# Shaping a helical minibinder against a Fibrobacter YopX domain protein

## The starting design

The starting design is an 84-residue helical minibinder that rests its second and third helices against a YopX protein domain-containing protein from Fibrobacter. Every structure here is a model, and each gain, loss or lack of change in binding is a computed estimate, not a measurement.

Target sequence: MAKLKEYYGKTLLEIEGGKIKEYYGKTLYEIDGDKVKEYYGKNIFEIDGDKIKEYCGKTLLEFDGEKLKRYCGPTIYEVDGNKIKEYCGKNLYEVEGFLSRREWMALLAILFAS

Starting binder sequence: NLLSKMKKMKKELEKLAKSKDKKKMRHMKLGFVIASVHFAMAIHYLKKHGHGHSKKHKKAIKEMEYVLEQIDKLLVKIRDKILQ

Computed backbone of the complex, before any changes:
Amino acid sequence: MAKLKEYYGKTLLEIEGGKIKEYYGKTLYEIDGDKVKEYYGKNIFEIDGDKIKEYCGKTLLEFDGEKLKRYCGPTIYEVDGNKIKEYCGKNLYEVEGFLSRREWMALLAILFAS
Amino acid sequence: NLLSKMKKMKKELEKLAKSKDKKKMRHMKLGFVIASVHFAMAIHYLKKHGHGHSKKHKKAIKEMEYVLEQIDKLLVKIRDKILQ
Repeated sequence: MAKLKEYYGKTLLEIEGGKIKEYYGKTLYEIDGDKVKEYYGKNIFEIDGDKIKEYCGKTLLEFDGEKLKRYCGPTIYEVDGNKIKEYCGKNLYEVEGFLSRREWMALLAILFAS
Repeated sequence: NLLSKMKKMKKELEKLAKSKDKKKMRHMKLGFVIASVHFAMAIHYLKKHGHGHSKKHKKAIKEMEYVLEQIDKLLVKIRDKILQ
């Protein structure tokens, strides 16, 4: 189980068992293979290698494990250990616990591509 | 009174989408994204567990789905402005 927190702040989301949940709340999203979907609804993203794509749509972002960049564009965010930050800027969020590569990709899609 | 809440949020999103303040957009967008998921879940529940046989009930659900589609389009617009 991992938790997404605001930097210097409250826990926002929990990631557990392929589900992304509100802290003390409902399951919002599910990771299903290469797809990210709303829990009782539609697929919203597809993960394709380093690419975050709209489901059946355009590529939005790329993540190389450290830098999150706009597809065919500049780096806009960065993951530094457990911290999610503006590229060359301030920390935005912090992850407590372990996330797989796929879980990182899904979380970043929800935060920045939703 | 779900439809009323959805229309209120749509108005808030319309104002946010016209804002030039990208920092405000980034700060507020996640909360609105989560709220939209809650609306989708509530509509799903109403379709599955409600009495969808009445004309009035079916019309209300269709109106809610239309407003949710508009909300989702506004969220995409805000996302695109943030990513610009």

Helix 2 lays L30, V33, I34, V37, H38 and M41 across the target's strands and C-terminal end, with K23 and R26 near the target's K90 and E86. Helix 3 contributes D72, R79 and L83. Each step mutates the baseline, the best binder so far, and is judged against it.

## The contact faces of helices 2 and 3

Step 1, I34V/D72Y/L83K, makes predicted binding much weaker. In the baseline, I34 rests against the target's E22 and L28, D72 forms a salt bridge with the target's K42, and L83 touches the target's L61. The variant has no reliable placement, so its contacts are unknown and no single mutation can be blamed.

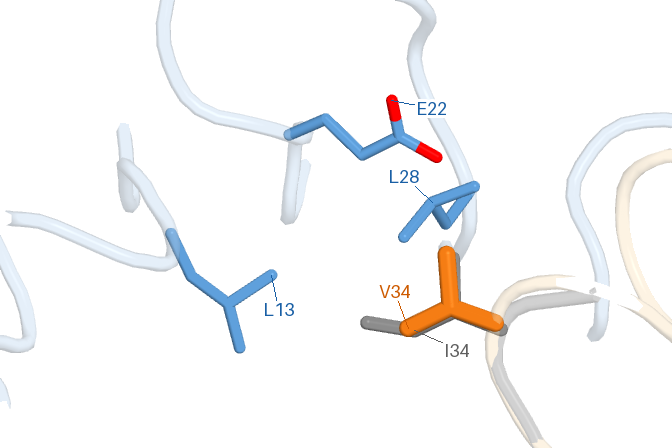
I34V near the target's L13, E22 and L28, overlaid on the baseline pose, with the old side chain gray, the new one orange and target residues blue. Here and below, any dashes link polar atoms that lie close in one sampled model; the description keeps to bonds found in a majority of the models.

In step 2, L83K alone greatly reduces predicted binding. Leucine meets the target's L61 while its backbone hydrogen-bonds to the target's R70; with lysine, the complex cannot be modelled with confidence. A charge is probably costly on this largely nonpolar patch, which could also account for step 1.

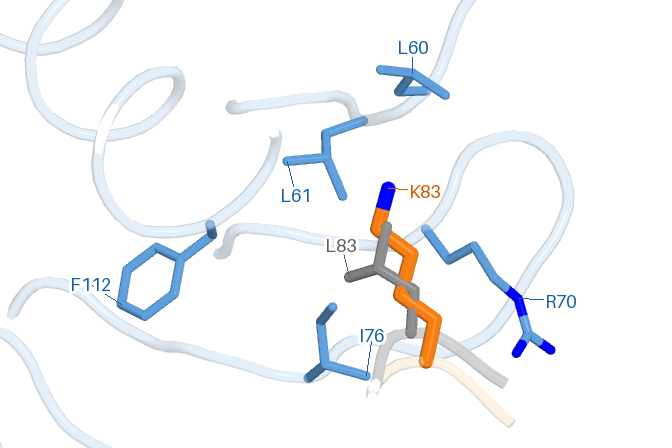
L83K overlaid on the baseline pose, with the target's L60, L61, R70, I76 and F112.

Step 3, M41N/L83D, gives a far poorer predicted binder, again with an uncertain pose. It replaces a methionine lying along the target's K26 and puts a negative charge at position 83. The result fits a dislike of either charge there, though M41N may contribute.

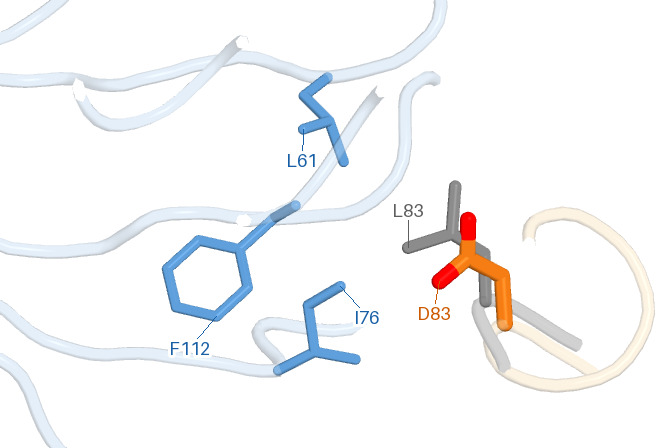
L83D overlaid on the baseline pose, with the target's L61, I76 and F112.

With R79K in step 4, predicted binding is much weaker. The arginine pairs with the target's E54, lies against its L60, A113 and S114, and hydrogen-bonds to the A113 backbone. Lysine keeps the charge but yields no dependable pose, suggesting that arginine's reach and flat, multi-donor guanidinium group matter.

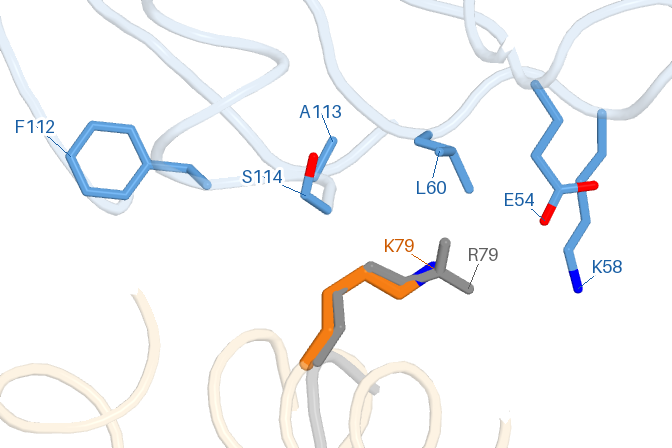
R79K among the target's E54, K58, L60, F112, A113 and S114.

Step 5, A40V/R79K, also reduces predicted binding sharply. The binder's A40 only grazes the target's E38, and a larger valine does not restore a convincing pose. R79K alone is enough to explain the loss.

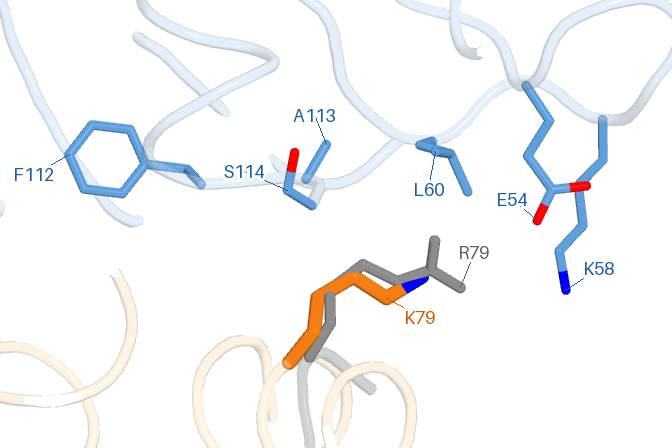
R79K, from the A40V/R79K variant, with the target's E54, K58, L60, F112, A113 and S114.

Predicted binding is far weaker for step 6, L13I/V33I/M41L. The binder's L13, in helix 1, has no lasting target contact, while V33 and M41 touch the target's S114 and K26, respectively. These conservative swaps leave the placement unresolved, and the contacts do not reveal why.

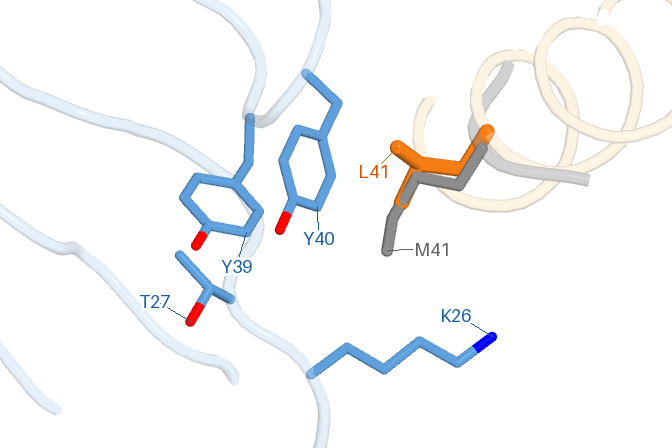
M41L beside the target's K26, T27, Y39 and Y40.

## Charged and polar positions

Step 7, D72K, improves predicted binding. The helix 3 aspartate pairs with the target's K42, whereas lysine forms a salt bridge with the target's E38. Either charge thus finds a partner, and the longer, positive side chain perhaps reaches its own more comfortably. D72K enters the baseline.

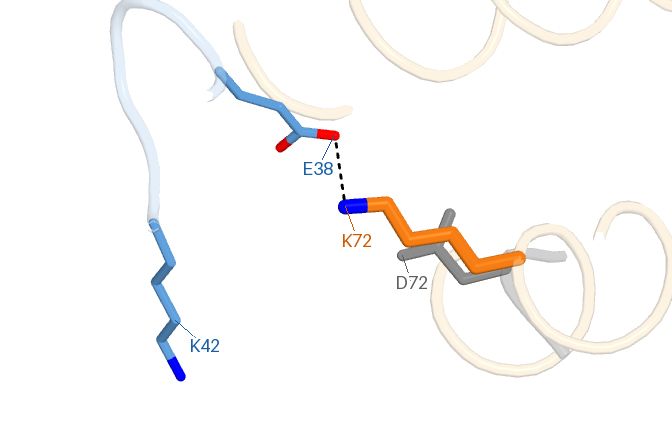
D72K with the target's E38 and K42.

Predicted binding is stronger after step 8, K23D/R26Q/M41R. At position 23, aspartate turns a like-charge encounter with the target's K90 into a salt bridge, although it sits near the target's E86. Glutamine at position 26 gives up arginine's bridge to E86, but hydrogen-bonds to the target's Y77 and touches its L92 and F112. R41 keeps methionine's contacts with the target's K26 and Y40 and adds a hydrogen bond to the target's T27 backbone. Any of these could help, and all three mutations are carried forward.

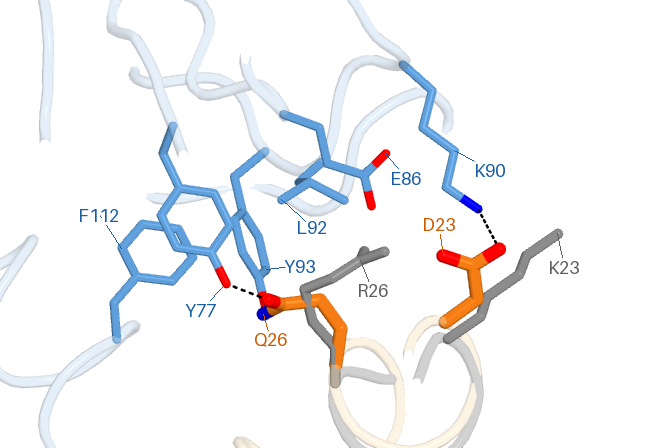
R26Q and K23D with the target's Y77, E86, K90, L92, Y93 and F112.

## The end of helix 3 and the middle of helix 2

Step 9, L83F, leaves predicted binding about unchanged. In the current baseline, leucine touches the target's L61 and I76. Phenylalanine also reaches the target's R70 and F112 and makes a backbone hydrogen bond to R70, but the binder's Q26 loses contact with F112. The patch accepts a larger hydrophobe without a clear gain, so the baseline stands.

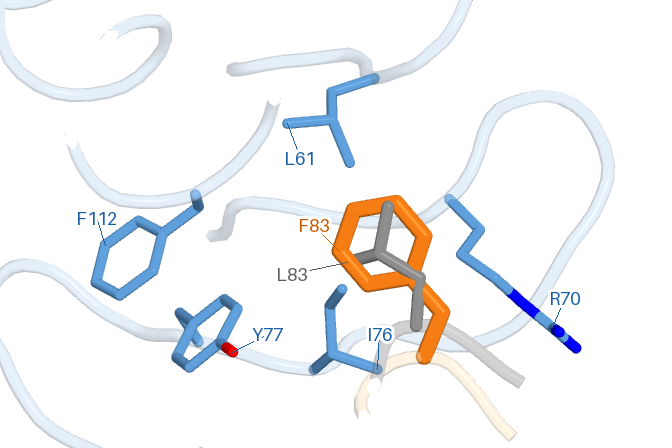
L83F with the target's L61, R70, I76, Y77 and F112.

Predicted binding is similar with step 10, L30Y/H38Y. Y30 keeps the target's L111 and exchanges its Y93 for its L12 and L13. Y38 retains the hydrogen bond to the target's E22, touches its K26 and L28, and bonds to the K26 backbone. Meanwhile, the binder's D23 loses its salt bridge and Q26 slips away from the target's L92 and F112, possibly cancelling the gains. Neither tyrosine is kept.

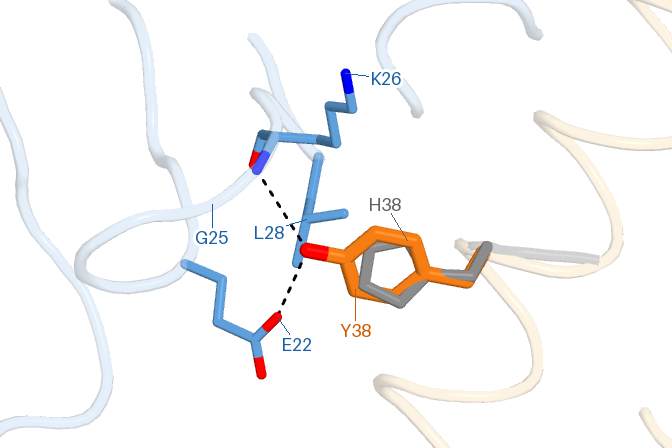
H38Y with the target's E22, G25, K26 and L28.

H38Q, in step 11, makes little difference to predicted binding and is not adopted. Glutamine fits less closely against the target's E22 but preserves the hydrogen bond. Histidine, tyrosine and glutamine all make that bond, so it may matter more than the ring.

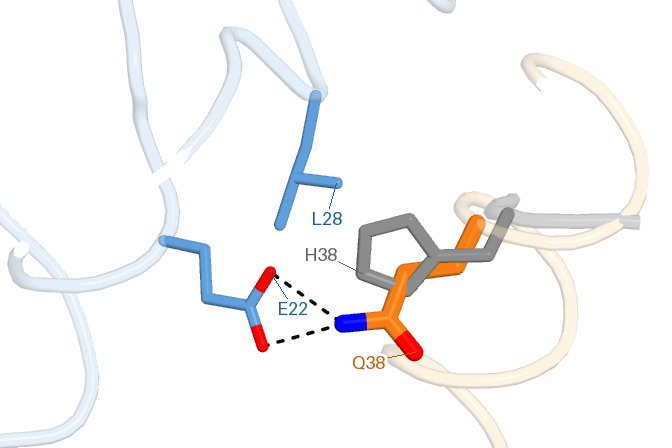
H38Q with the target's E22 and L28.

## The basic side chains

Step 12, K29R/R41K, produces a much poorer predicted binder. R29 keeps lysine's hydrogen bond to the target's S114 backbone. K41 still touches the target's Y40, but loses both the contact with its K26 and the bond to its T27 backbone, and the binder's Q26 leaves the target's F112. Position 41 is the likelier cause, although neither mutation is tested alone.

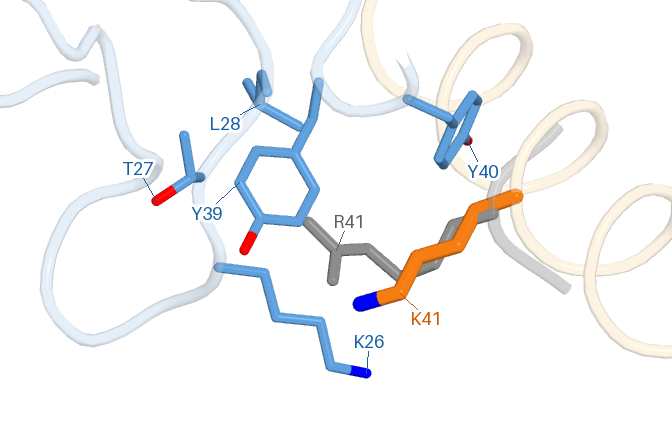
R41K with the target's K26, T27, L28, Y39 and Y40.

With K72R/L75K in step 13, predicted binding is essentially unchanged, and the baseline stays. Arginine maintains the salt bridge to the target's E38, and position 75 only brushes the target's S114 before and after. The binder's Q26 again loses the target's F112, so that contact appears dispensable.

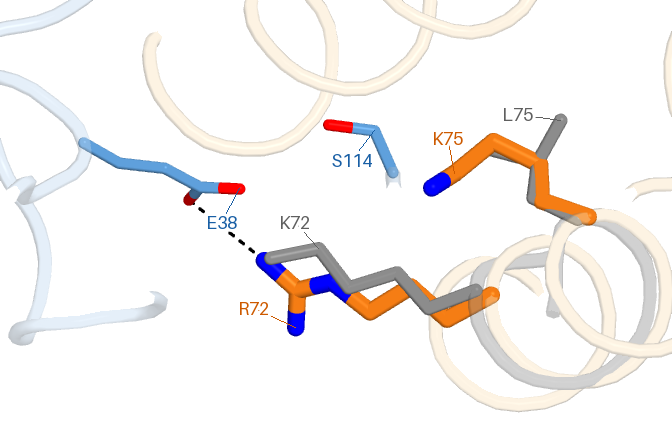
K72R and L75K with the target's E38 and S114.

## Packing along helices 3 and 2

Step 14, I82L/L83F, is a better predicted binder and becomes the baseline. As in step 9, F83 adds the target's R70 and F112 to leucine's contacts with L61 and I76, along with the backbone bond to R70. The binder's Q26 loses the target's F112, and R79 loses its bridge to the target's E54. Since L83F alone is neutral, I82L makes the difference in this pairing, yet either residue at 82 merely skims the target's Y77. The contacts do not explain the gain; leucine's greater helix propensity is one possibility.

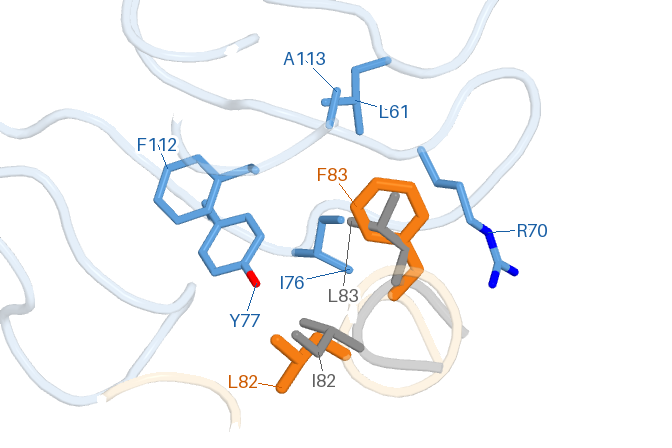
L83F and I82L with the target's L61, R70, I76, Y77, F112 and A113.

In step 15, D23E/I34Y greatly reduces predicted binding. E23 keeps the salt bridge to the target's K90 and is no longer close to its E86. Y34 still touches the target's L28 but trades its E22 for its L13. The binder's Q26 shifts from the target's Y77 and L92 toward its Y93, L111 and F112. The bulky tyrosine may displace helix 2, though D23E could share responsibility.

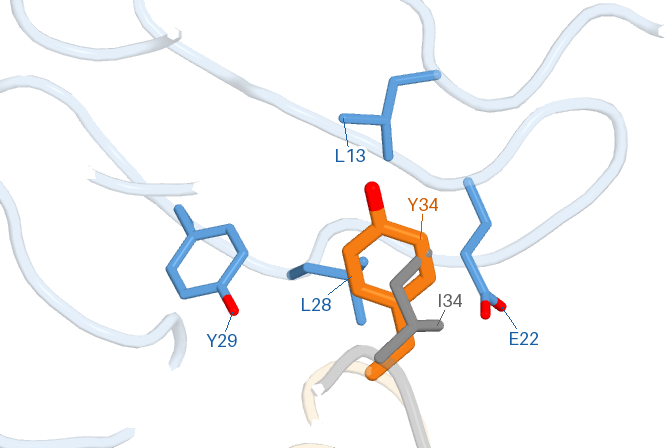
I34Y with the target's L13, E22, L28 and Y29.

Predicted binding holds steady with A35G in step 16. Neither alanine nor glycine at this helix 2 position makes a persistent target contact, which fits the neutral result. Alanine stays.

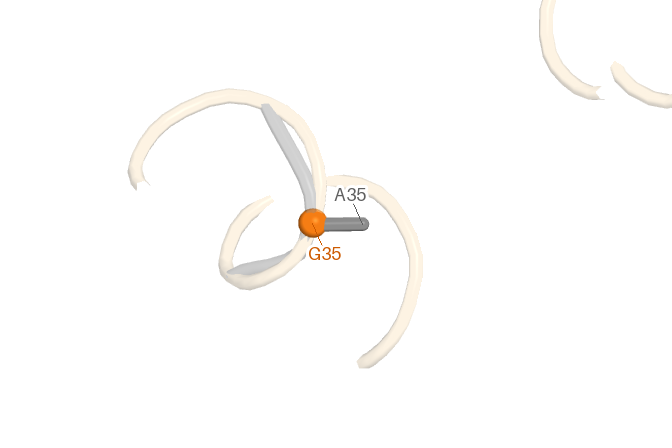
A35G, with no target residue close enough to be drawn.

## What the target wants

The best design comes from step 14 and carries K23D/R26Q/M41R/D72K/I82L/L83F. It is a far better predicted binder than the start, with a confidently modelled interface.

Final binder sequence: NLLSKMKKMKKELEKLAKSKDKDKMQHMKLGFVIASVHFARAIHYLKKHGHGHSKKHKKAIKEMEYVLEQIKKLLVKIRDKLFQ

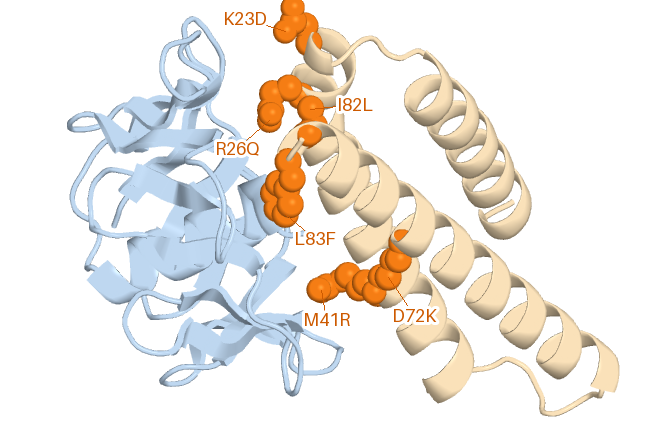
The final complex, with the target pale blue, the binder pale orange and side chains that differ from the start as orange spheres.

On helix 3, the predictions favor a positive residue at 72 facing the target's E38, arginine at 79, and a large hydrophobe at 83 against the target's L61 and I76, best as phenylalanine preceded by L82. R79 seems valued for its fit and its bond to the target's A113 backbone, since the best design does without its salt bridge.

On helix 2, they favor keeping the aliphatic row of L30, V33, I34 and V37, with a hydrogen-bond donor at 38 for the target's E22. D23, Q26 and R41 are favored as a set, engaging the target's K90, Y77 and T27 backbone, respectively.

The clearest things to avoid are lysine at 79 or 83. Aspartate at 83, lysine at 41 and tyrosine at 34 are also suspect, though each appears only alongside another mutation. Against this target, neither preserving a charge nor adding contacts guarantees good predicted binding.